Interviewer: What surface of the target does this binder cover?

Designer: The target is a SnoaL-like domain-containing protein from Actinomycetes. The binder, an antibody Fv, lies across a highly charged helix near the N-terminus and the neighbouring strands and loops.

Interviewer: The target sequence is MTMTTRPADLFRQGLRLLLDKDITAWVDLWDDAGVLEFPFAPEGWPKRLEGKAAVLDYLRHYPEHIDLHDFPDLEIHETTDPGRIVVEMRGVGLLVETGAPFDLTYVAVVTVADGLITHYRDYWNPLVVSPGGAADFTRSSR

The starting antibody is VH: QITLKESGPTLVKPTQTLTLTCTVSGFLVSNYSVHWIRQPPGKALEWLGVINGNGKTYYNAAFMSRLTITKDNSKNQVVLTMNNMDPVDTATYYCARFTMRTEAFDYWGQGTLVTVSS VL: DIQMTQSPSSLSASVGDRVTITCKASQDVVSELAWYQQKPGKAPKLLIYDASKRFTGVPDRFSGSGYGTDFTFTISSLQPEDIATYFCQQSLELPYTFGQGTKLEIK

The two are predicted to dock like this:
Amino acid sequence: MTMTTRPADLFRQGLRLLLDKDITAWVDLWDDAGVLEFPFAPEGWPKRLEGKAAVLDYLRHYPEHIDLHDFPDLEIHETTDPGRIVVEMRGVGLLVETGAPFDLTYVAVVTVADGLITHYRDYWNPLVVSPGGAADFTRSSR
Amino acid sequence: QITLKESGPTLVKPTQTLTLTCTVSGFLVSNYSVHWIRQPPGKALEWLGVINGNGKTYYNAAFMSRLTITKDNSKNQVVLTMNNMDPVDTATYYCARFTMRTEAFDYWGQGTLVTVSS
Amino acid sequence: DIQMTQSPSSLSASVGDRVTITCKASQDVVSELAWYQQKPGKAPKLLIYDASKRFTGVPDRFSGSGYGTDFTFTISSLQPEDIATYFCQQSLELPYTFGQGTKLEIK
């Protein structure tokens, strides 16, 4: 049981879990009814996932597709709502299938209540999407 | 294998400008932040500043008026420039990698002692 | 800036002893605390991160604990090669700050 009380601290803990490729532990940071949204997702990509189970199903194969190495650029902005932060971040690594660089910069708006993520809006940049590429985390590993 | 190595002059006169180069192997400086940290003889480590993967810099306020960190991604090098050196700036200067996984300095250069004297 | 204060500043112990070093932060750093070993003339080496996690290759006789402002570093059974100065460091906010160090010697 984590005693993380600030949204920024919970978010940084989450990034470490993603870097450790521990998706189950990352999802445990979520409220059971938590919502993950992708407001800029293009047609054919998920826009909204409701509930912890849906979030896990979406991300469980992520490490089989993305070998995430670090978040070399990270700025966490607190808002007037103490439960909400805005994050600018860049993640780097490799696409597992091709060995090609993975390098994405995006914005997240994250809401935390009672030490758990309740809402996460991932404003990922759709201009970097390759057809059948890294953003499709629902595929099983090859 | 990850290595960082500091190079530059070991003796500097007061008022001169120090330039140190950190040459990195085993990771890209475009993908990881590199920090400069110094240790005066017999004293605690002092954090000087960072250059992030995208080139953004942050400096310790105590030094920011005379400190510049730059990098050359093609050479995989990070450069510290410190103006107006004084004998109190005598220290071993390190470059080190910081990662979000550890939120700590997981790899350090061997360090270079810079002596500031007339 | 967050001040990091270690105690003791030095200590002597015998091989096989349990050694404990403490670190106090001037404000809450949650678990954003690392411990380093520095031998004379060498760069620091990371031992413990996130207050209690051992870095890769670090022997299990080294451990850390704590949360908030009070942190403890322990060597469960001191070995001759553990002669060094040990530092804590907070990574919650810039500027990152280090403890003044604890010099460990063998009796």

How should I read the results?

Designer: Structures and binding outcomes alike come from a model's predictions, not from measurement. Residues are numbered sequentially along each chain, not by an antibody scheme. Each candidate is compared with the template, the best design so far.

Interviewer: Does heavy G53A cost us anything in binding?

Designer: Yes, predicted binding falls, so glycine stays. In CDR-H2, heavy Gly53 makes a backbone hydrogen bond to target Asp73. Alanine loses it and rests against target Pro72, and new CDR-H3 contacts don't compensate. The added methyl may keep the backbone from approaching the strand closely.

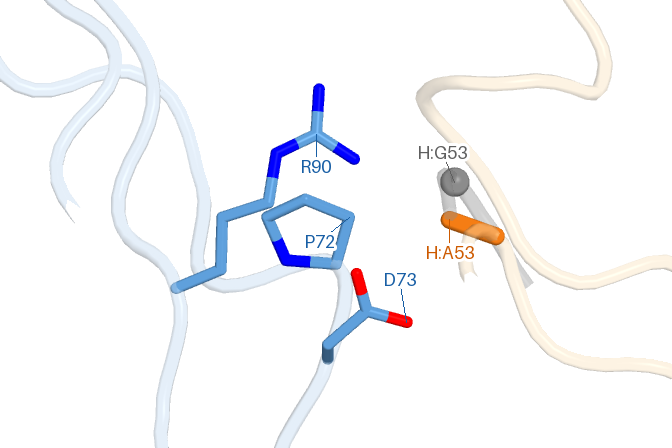
Heavy G53A, with the old side chain in gray, the new one in orange, and target Pro72, Asp73 and Arg90 in blue. In every panel, a dashed line is a polar contact in that particular model; some don't hold up in repeat predictions, and the text doesn't count them.

Interviewer: Does heavy R101P reduce binding?

Designer: Yes, the predicted drop is large, and the template stands. Heavy Arg101 in CDR-H3 forms a salt bridge with target Asp20, lies against target Leu19 and hydrogen-bonds to its backbone. Proline can't supply that side-chain chemistry and may distort the loop, though its modelled placement is too uncertain to interpret.

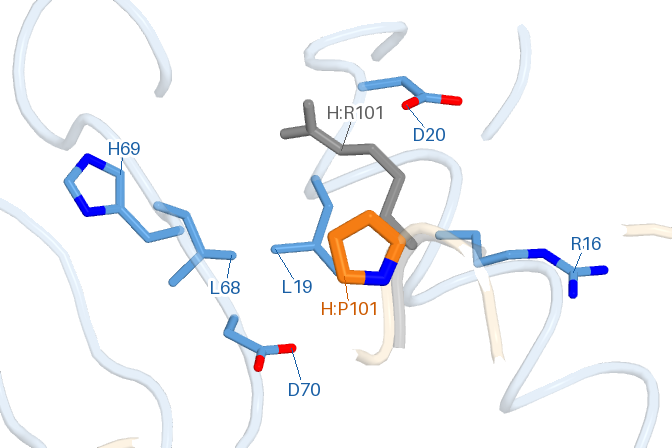
Heavy R101P, with target residues including Arg16, Leu19, Asp20 and Asp70.

Interviewer: Tell me whether light E32L raises, lowers or preserves binding.

Designer: It raises predicted binding and joins the template. Light Glu32 in CDR-L1 has a salt bridge with target Arg16, whereas leucine only grazes target Arg12 and Arg16. However, light Leu92 gains a backbone hydrogen bond to target Arg12. Perhaps the bridge is dispensable because Arg16 has other acidic partners, and leucine lets Arg12 settle against CDR-L3.

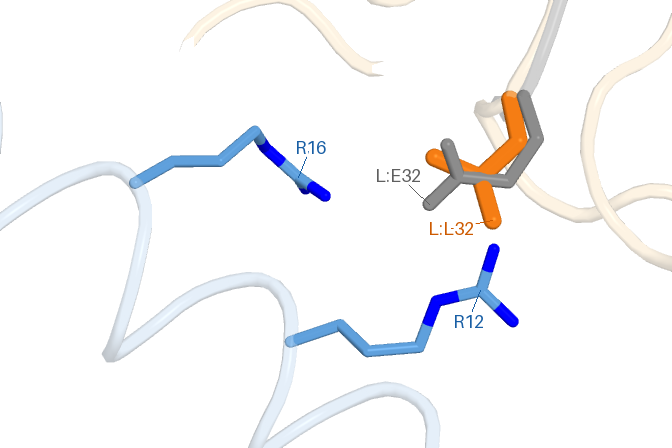
Light E32L beside target Arg12 and Arg16.

Interviewer: I'm tempted to drop light D28N. Would that mean missing a better binder?

Designer: Yes, keep it; it's predicted to bind better and is carried forward. Light Asp28 in CDR-L1 just brushes target Met3. Asparagine removes the charge but finds no stable partner in this candidate, and light Tyr67 loses its contact with that methionine. The contacts don't explain the gain.

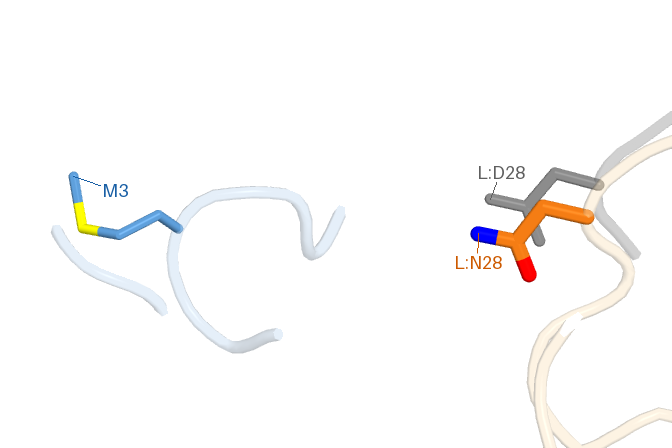
Light D28N near target Met3.

Interviewer: Does heavy K56R cost us anything?

Designer: No cost; computed binding holds, and the template keeps lysine. Either residue at this CDR-H2 position lies against target Glu75 and forms a salt bridge with it, which suggests that either positive group serves.

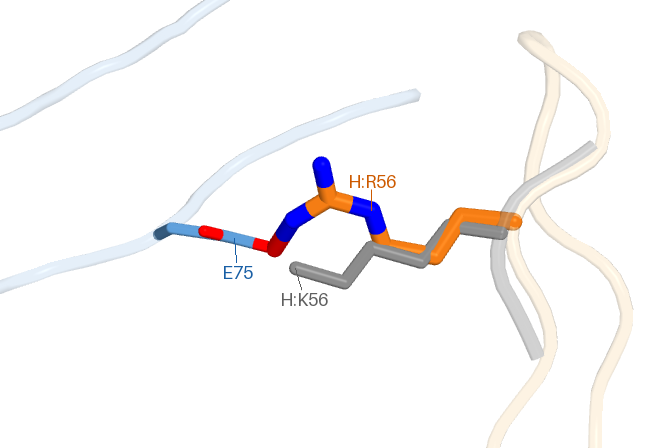
Heavy K56R beside target Glu75.

Interviewer: Does light L92R reduce binding?

Designer: No, it increases predicted binding, and this candidate becomes the template. Arginine at this CDR-L3 position keeps leucine's backbone hydrogen bond to target Arg12 and adds a salt bridge with target Asp9. That pairing plausibly outweighs repulsion from nearby target Arg6. Elsewhere, hydrogen bonds appear between the backbones of heavy Gly53 and target Pro72, and between light Tyr67 and target Thr5.

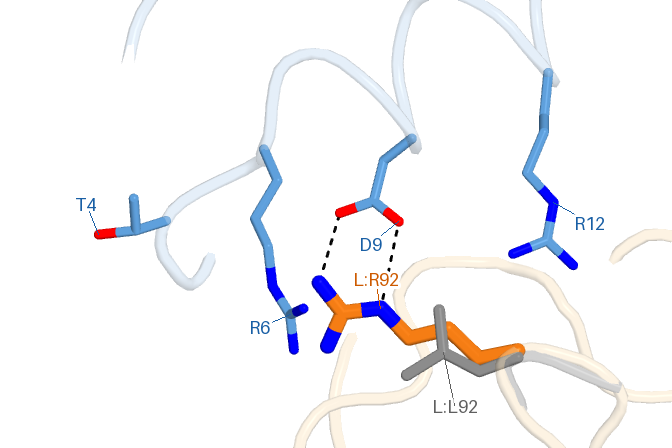
Light L92R with target Thr4, Arg6, Asp9 and Arg12.

Interviewer: Does light R92W raise, lower or preserve binding?

Designer: It lowers it sharply in the prediction, so arginine stays. Tryptophan leans on target Arg6 and Asp9 but gives up both the salt bridge and the backbone bond to target Arg12. The hydrogen bonds to target Pro72 and Thr5 also go, as does light Val30's contact with target Asp9. The bulky ring may push the loop out of position.

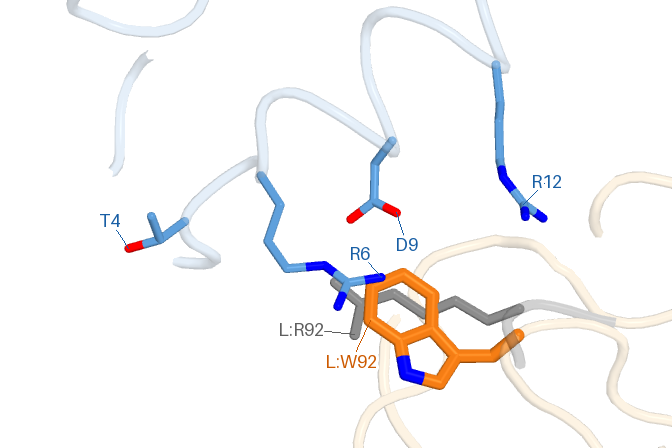
Light R92W with target Thr4, Arg6, Asp9 and Arg12.

Interviewer: If I leave out heavy Y58I, do I miss a better binder?

Designer: No, it's expected to bind about the same, and tyrosine remains. Heavy Tyr58 in CDR-H2 hydrogen-bonds to target Glu75, while isoleucine makes no lasting contact. That bond seems to add little, perhaps because heavy Lys56 already pairs with the same glutamate.

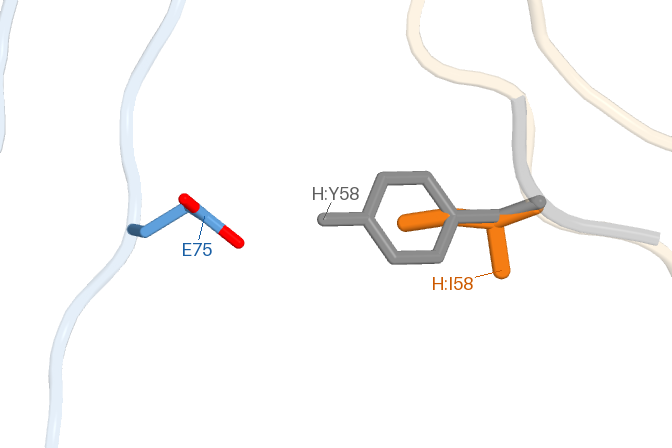
Heavy Y58I near target Glu75.

Interviewer: Is there a binding cost to light R92Y?

Designer: No, modelled binding holds, and the template is unchanged. Tyrosine replaces the salt bridge with hydrogen bonds to target Arg6 and Asp9, and keeps the backbone bond to target Arg12. A positive charge therefore looks optional. This candidate loses the same surrounding contacts as the tryptophan one, so those losses alone are unlikely to explain tryptophan's result.

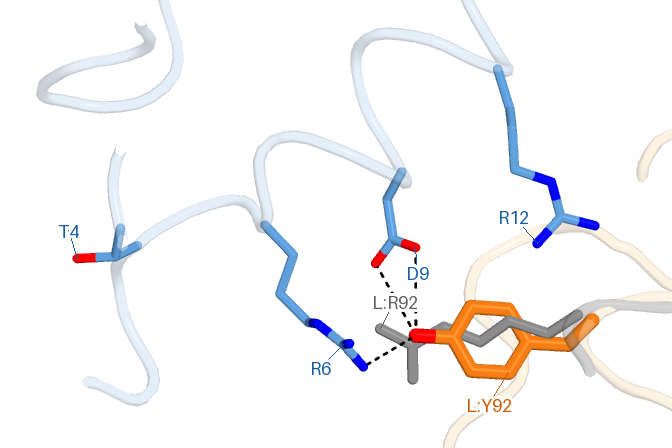
Light R92Y with target Thr4, Arg6, Asp9 and Arg12.

Interviewer: Does light N28L reduce binding?

Designer: No, predicted binding is about level, and asparagine stays. In the current template, light Asn28 rests against target Met3. Leucine touches target Thr4 instead, and light Tyr67 loses its bond to target Thr5. Since amide and hydrocarbon fare alike, the earlier gain here may come from removing aspartate's charge.

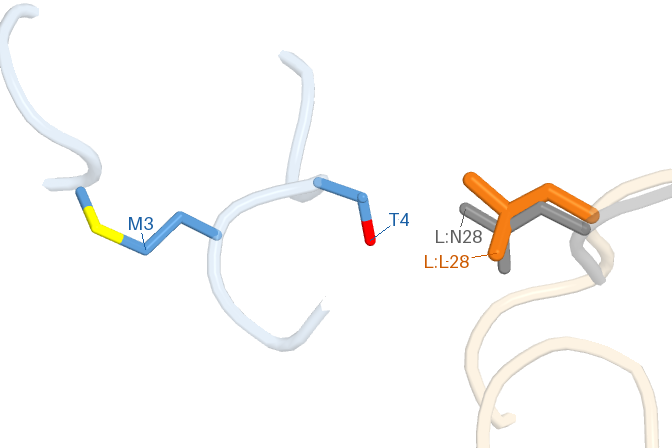
Light N28L near target Met3 and Thr4.

Interviewer: Tell me which way light R92D moves binding, if at all.

Designer: It lowers predicted binding and isn't adopted. Aspartate forms salt bridges with target Arg6 and Arg12 and retains the backbone bond, but puts a negative charge beside target Asp9, arginine's former partner. The bonds to target Pro72 and Thr5 also disappear. I infer that suiting Asp9 matters more here than pairing with the target's arginines.

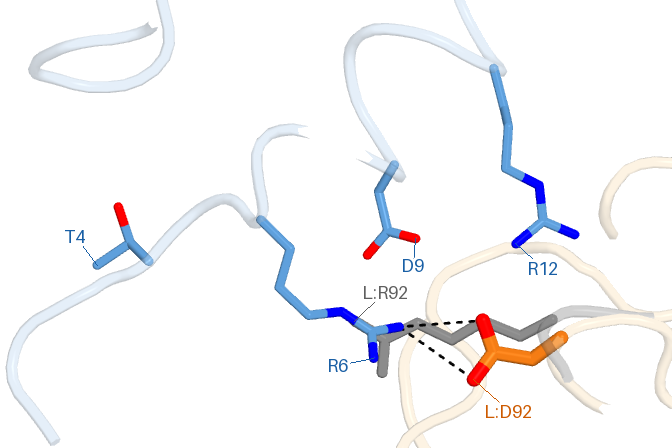
Light R92D with target Thr4, Arg6, Asp9 and Arg12.

Interviewer: Would dropping heavy M100F mean missing a better binder?

Designer: No, drop it; computed binding declines steeply. Heavy Met100 in CDR-H3 nestles against target Phe71 and Leu74, with a backbone hydrogen bond to target Asp70. Phenylalanine keeps these and also presses on the target helix at Arg12, Leu15, Arg16 and Leu19. Heavy Arg101 gains a backbone bond to target Asp70, but light Ser91 and Arg92 lose theirs to target Arg12, and heavy Gly53 loses its bond to target Pro72. The rigid ring may crowd Arg12 away from the light chain, so more contact needn't mean a better fit.

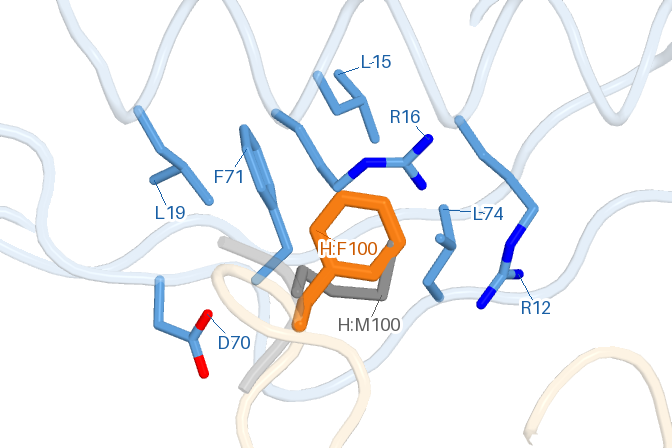
Heavy M100F, with target residues including Arg12, Leu15, Phe71 and Leu74.

Interviewer: Does light R92H cost us any binding?

Designer: No cost is predicted, though with no clear gain the template keeps arginine. Histidine trades the salt bridge for hydrogen bonds to target Arg6 and Asp9 and preserves the backbone bond to target Arg12, while light Tyr67 lets go of target Thr5. As with tyrosine, a ring seems acceptable when it maintains the local polar bonds.

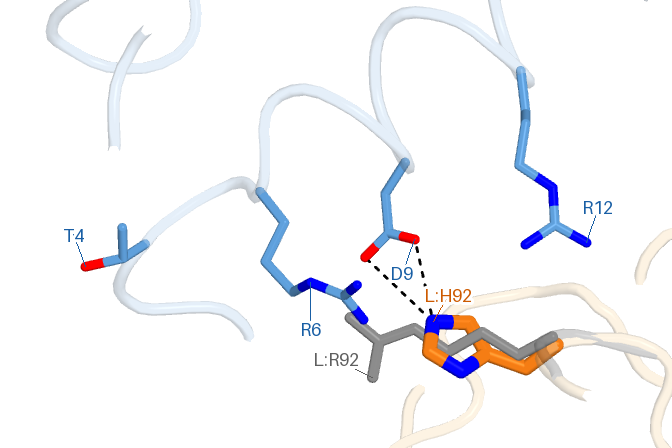
Light R92H with target Thr4, Arg6, Asp9 and Arg12.

Interviewer: Does heavy E103W reduce binding?

Designer: Yes, it reduces modelled binding, so glutamate stays. Heavy Glu103 in CDR-H3 lies against target Arg12 and Arg16 and forms salt bridges with both. Tryptophan touches target Arg12 and Leu74 but offers no countercharge. Light Ser91 and Arg92 lose their backbone bonds to target Arg12, and positive light Lys53 ends up near target Arg16. The glutamate probably both balances those arginines and positions Arg12 for the light chain.

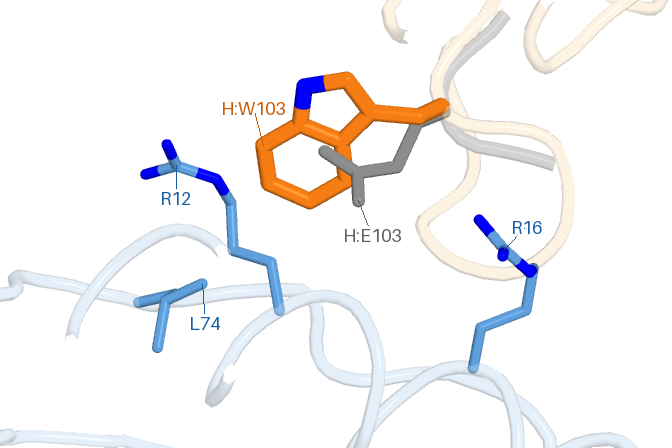
Heavy E103W with target Arg12, Arg16 and Leu74.

Interviewer: Which design comes out best overall?

Designer: The one carrying light E32L, D28N and L92R, with the heavy chain unchanged. It's predicted to bind far better than the start, and its interface is modelled with confidence.

Its sequence is VH: QITLKESGPTLVKPTQTLTLTCTVSGFLVSNYSVHWIRQPPGKALEWLGVINGNGKTYYNAAFMSRLTITKDNSKNQVVLTMNNMDPVDTATYYCARFTMRTEAFDYWGQGTLVTVSS VL: DIQMTQSPSSLSASVGDRVTITCKASQNVVSLLAWYQQKPGKAPKLLIYDASKRFTGVPDRFSGSGYGTDFTFTISSLQPEDIATYFCQQSRELPYTFGQGTKLEIK

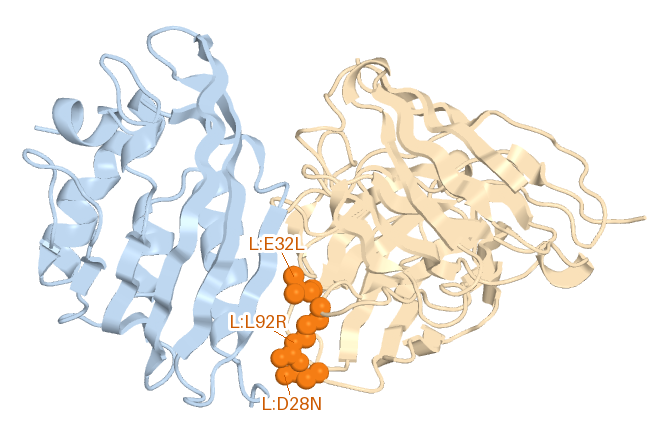
The whole final complex, with the target in pale blue, the binder in pale orange and the side chains that differ from the start as orange spheres.

Interviewer: So what does this target want from a binder?

Designer: Along the helix, the predictions favor matched charges: heavy Glu103 against target Arg12 and Arg16, and heavy Arg101 against target Asp20. At light 92 they favor arginine, tyrosine or histidine, which bond to target Asp9 while the backbone holds target Arg12. They also prefer leucine to glutamate at light 32, and a neutral residue at light 28.

On the strand side, they favor flexible methionine at heavy 100 and glycine at heavy 53. Lysine or arginine at heavy 56 suits target Glu75, while heavy Tyr58 looks replaceable. Heavy Ser30 and Asn31 bond to target Arg90, and heavy Asn54 to target Asp73, though no candidate tests their importance.

The predictions argue against proline at heavy 101, aspartate at light 92, and added bulk that costs the light chain its backbone bonding to target Arg12, as with phenylalanine at heavy 100 or tryptophan at heavy 103 or light 92.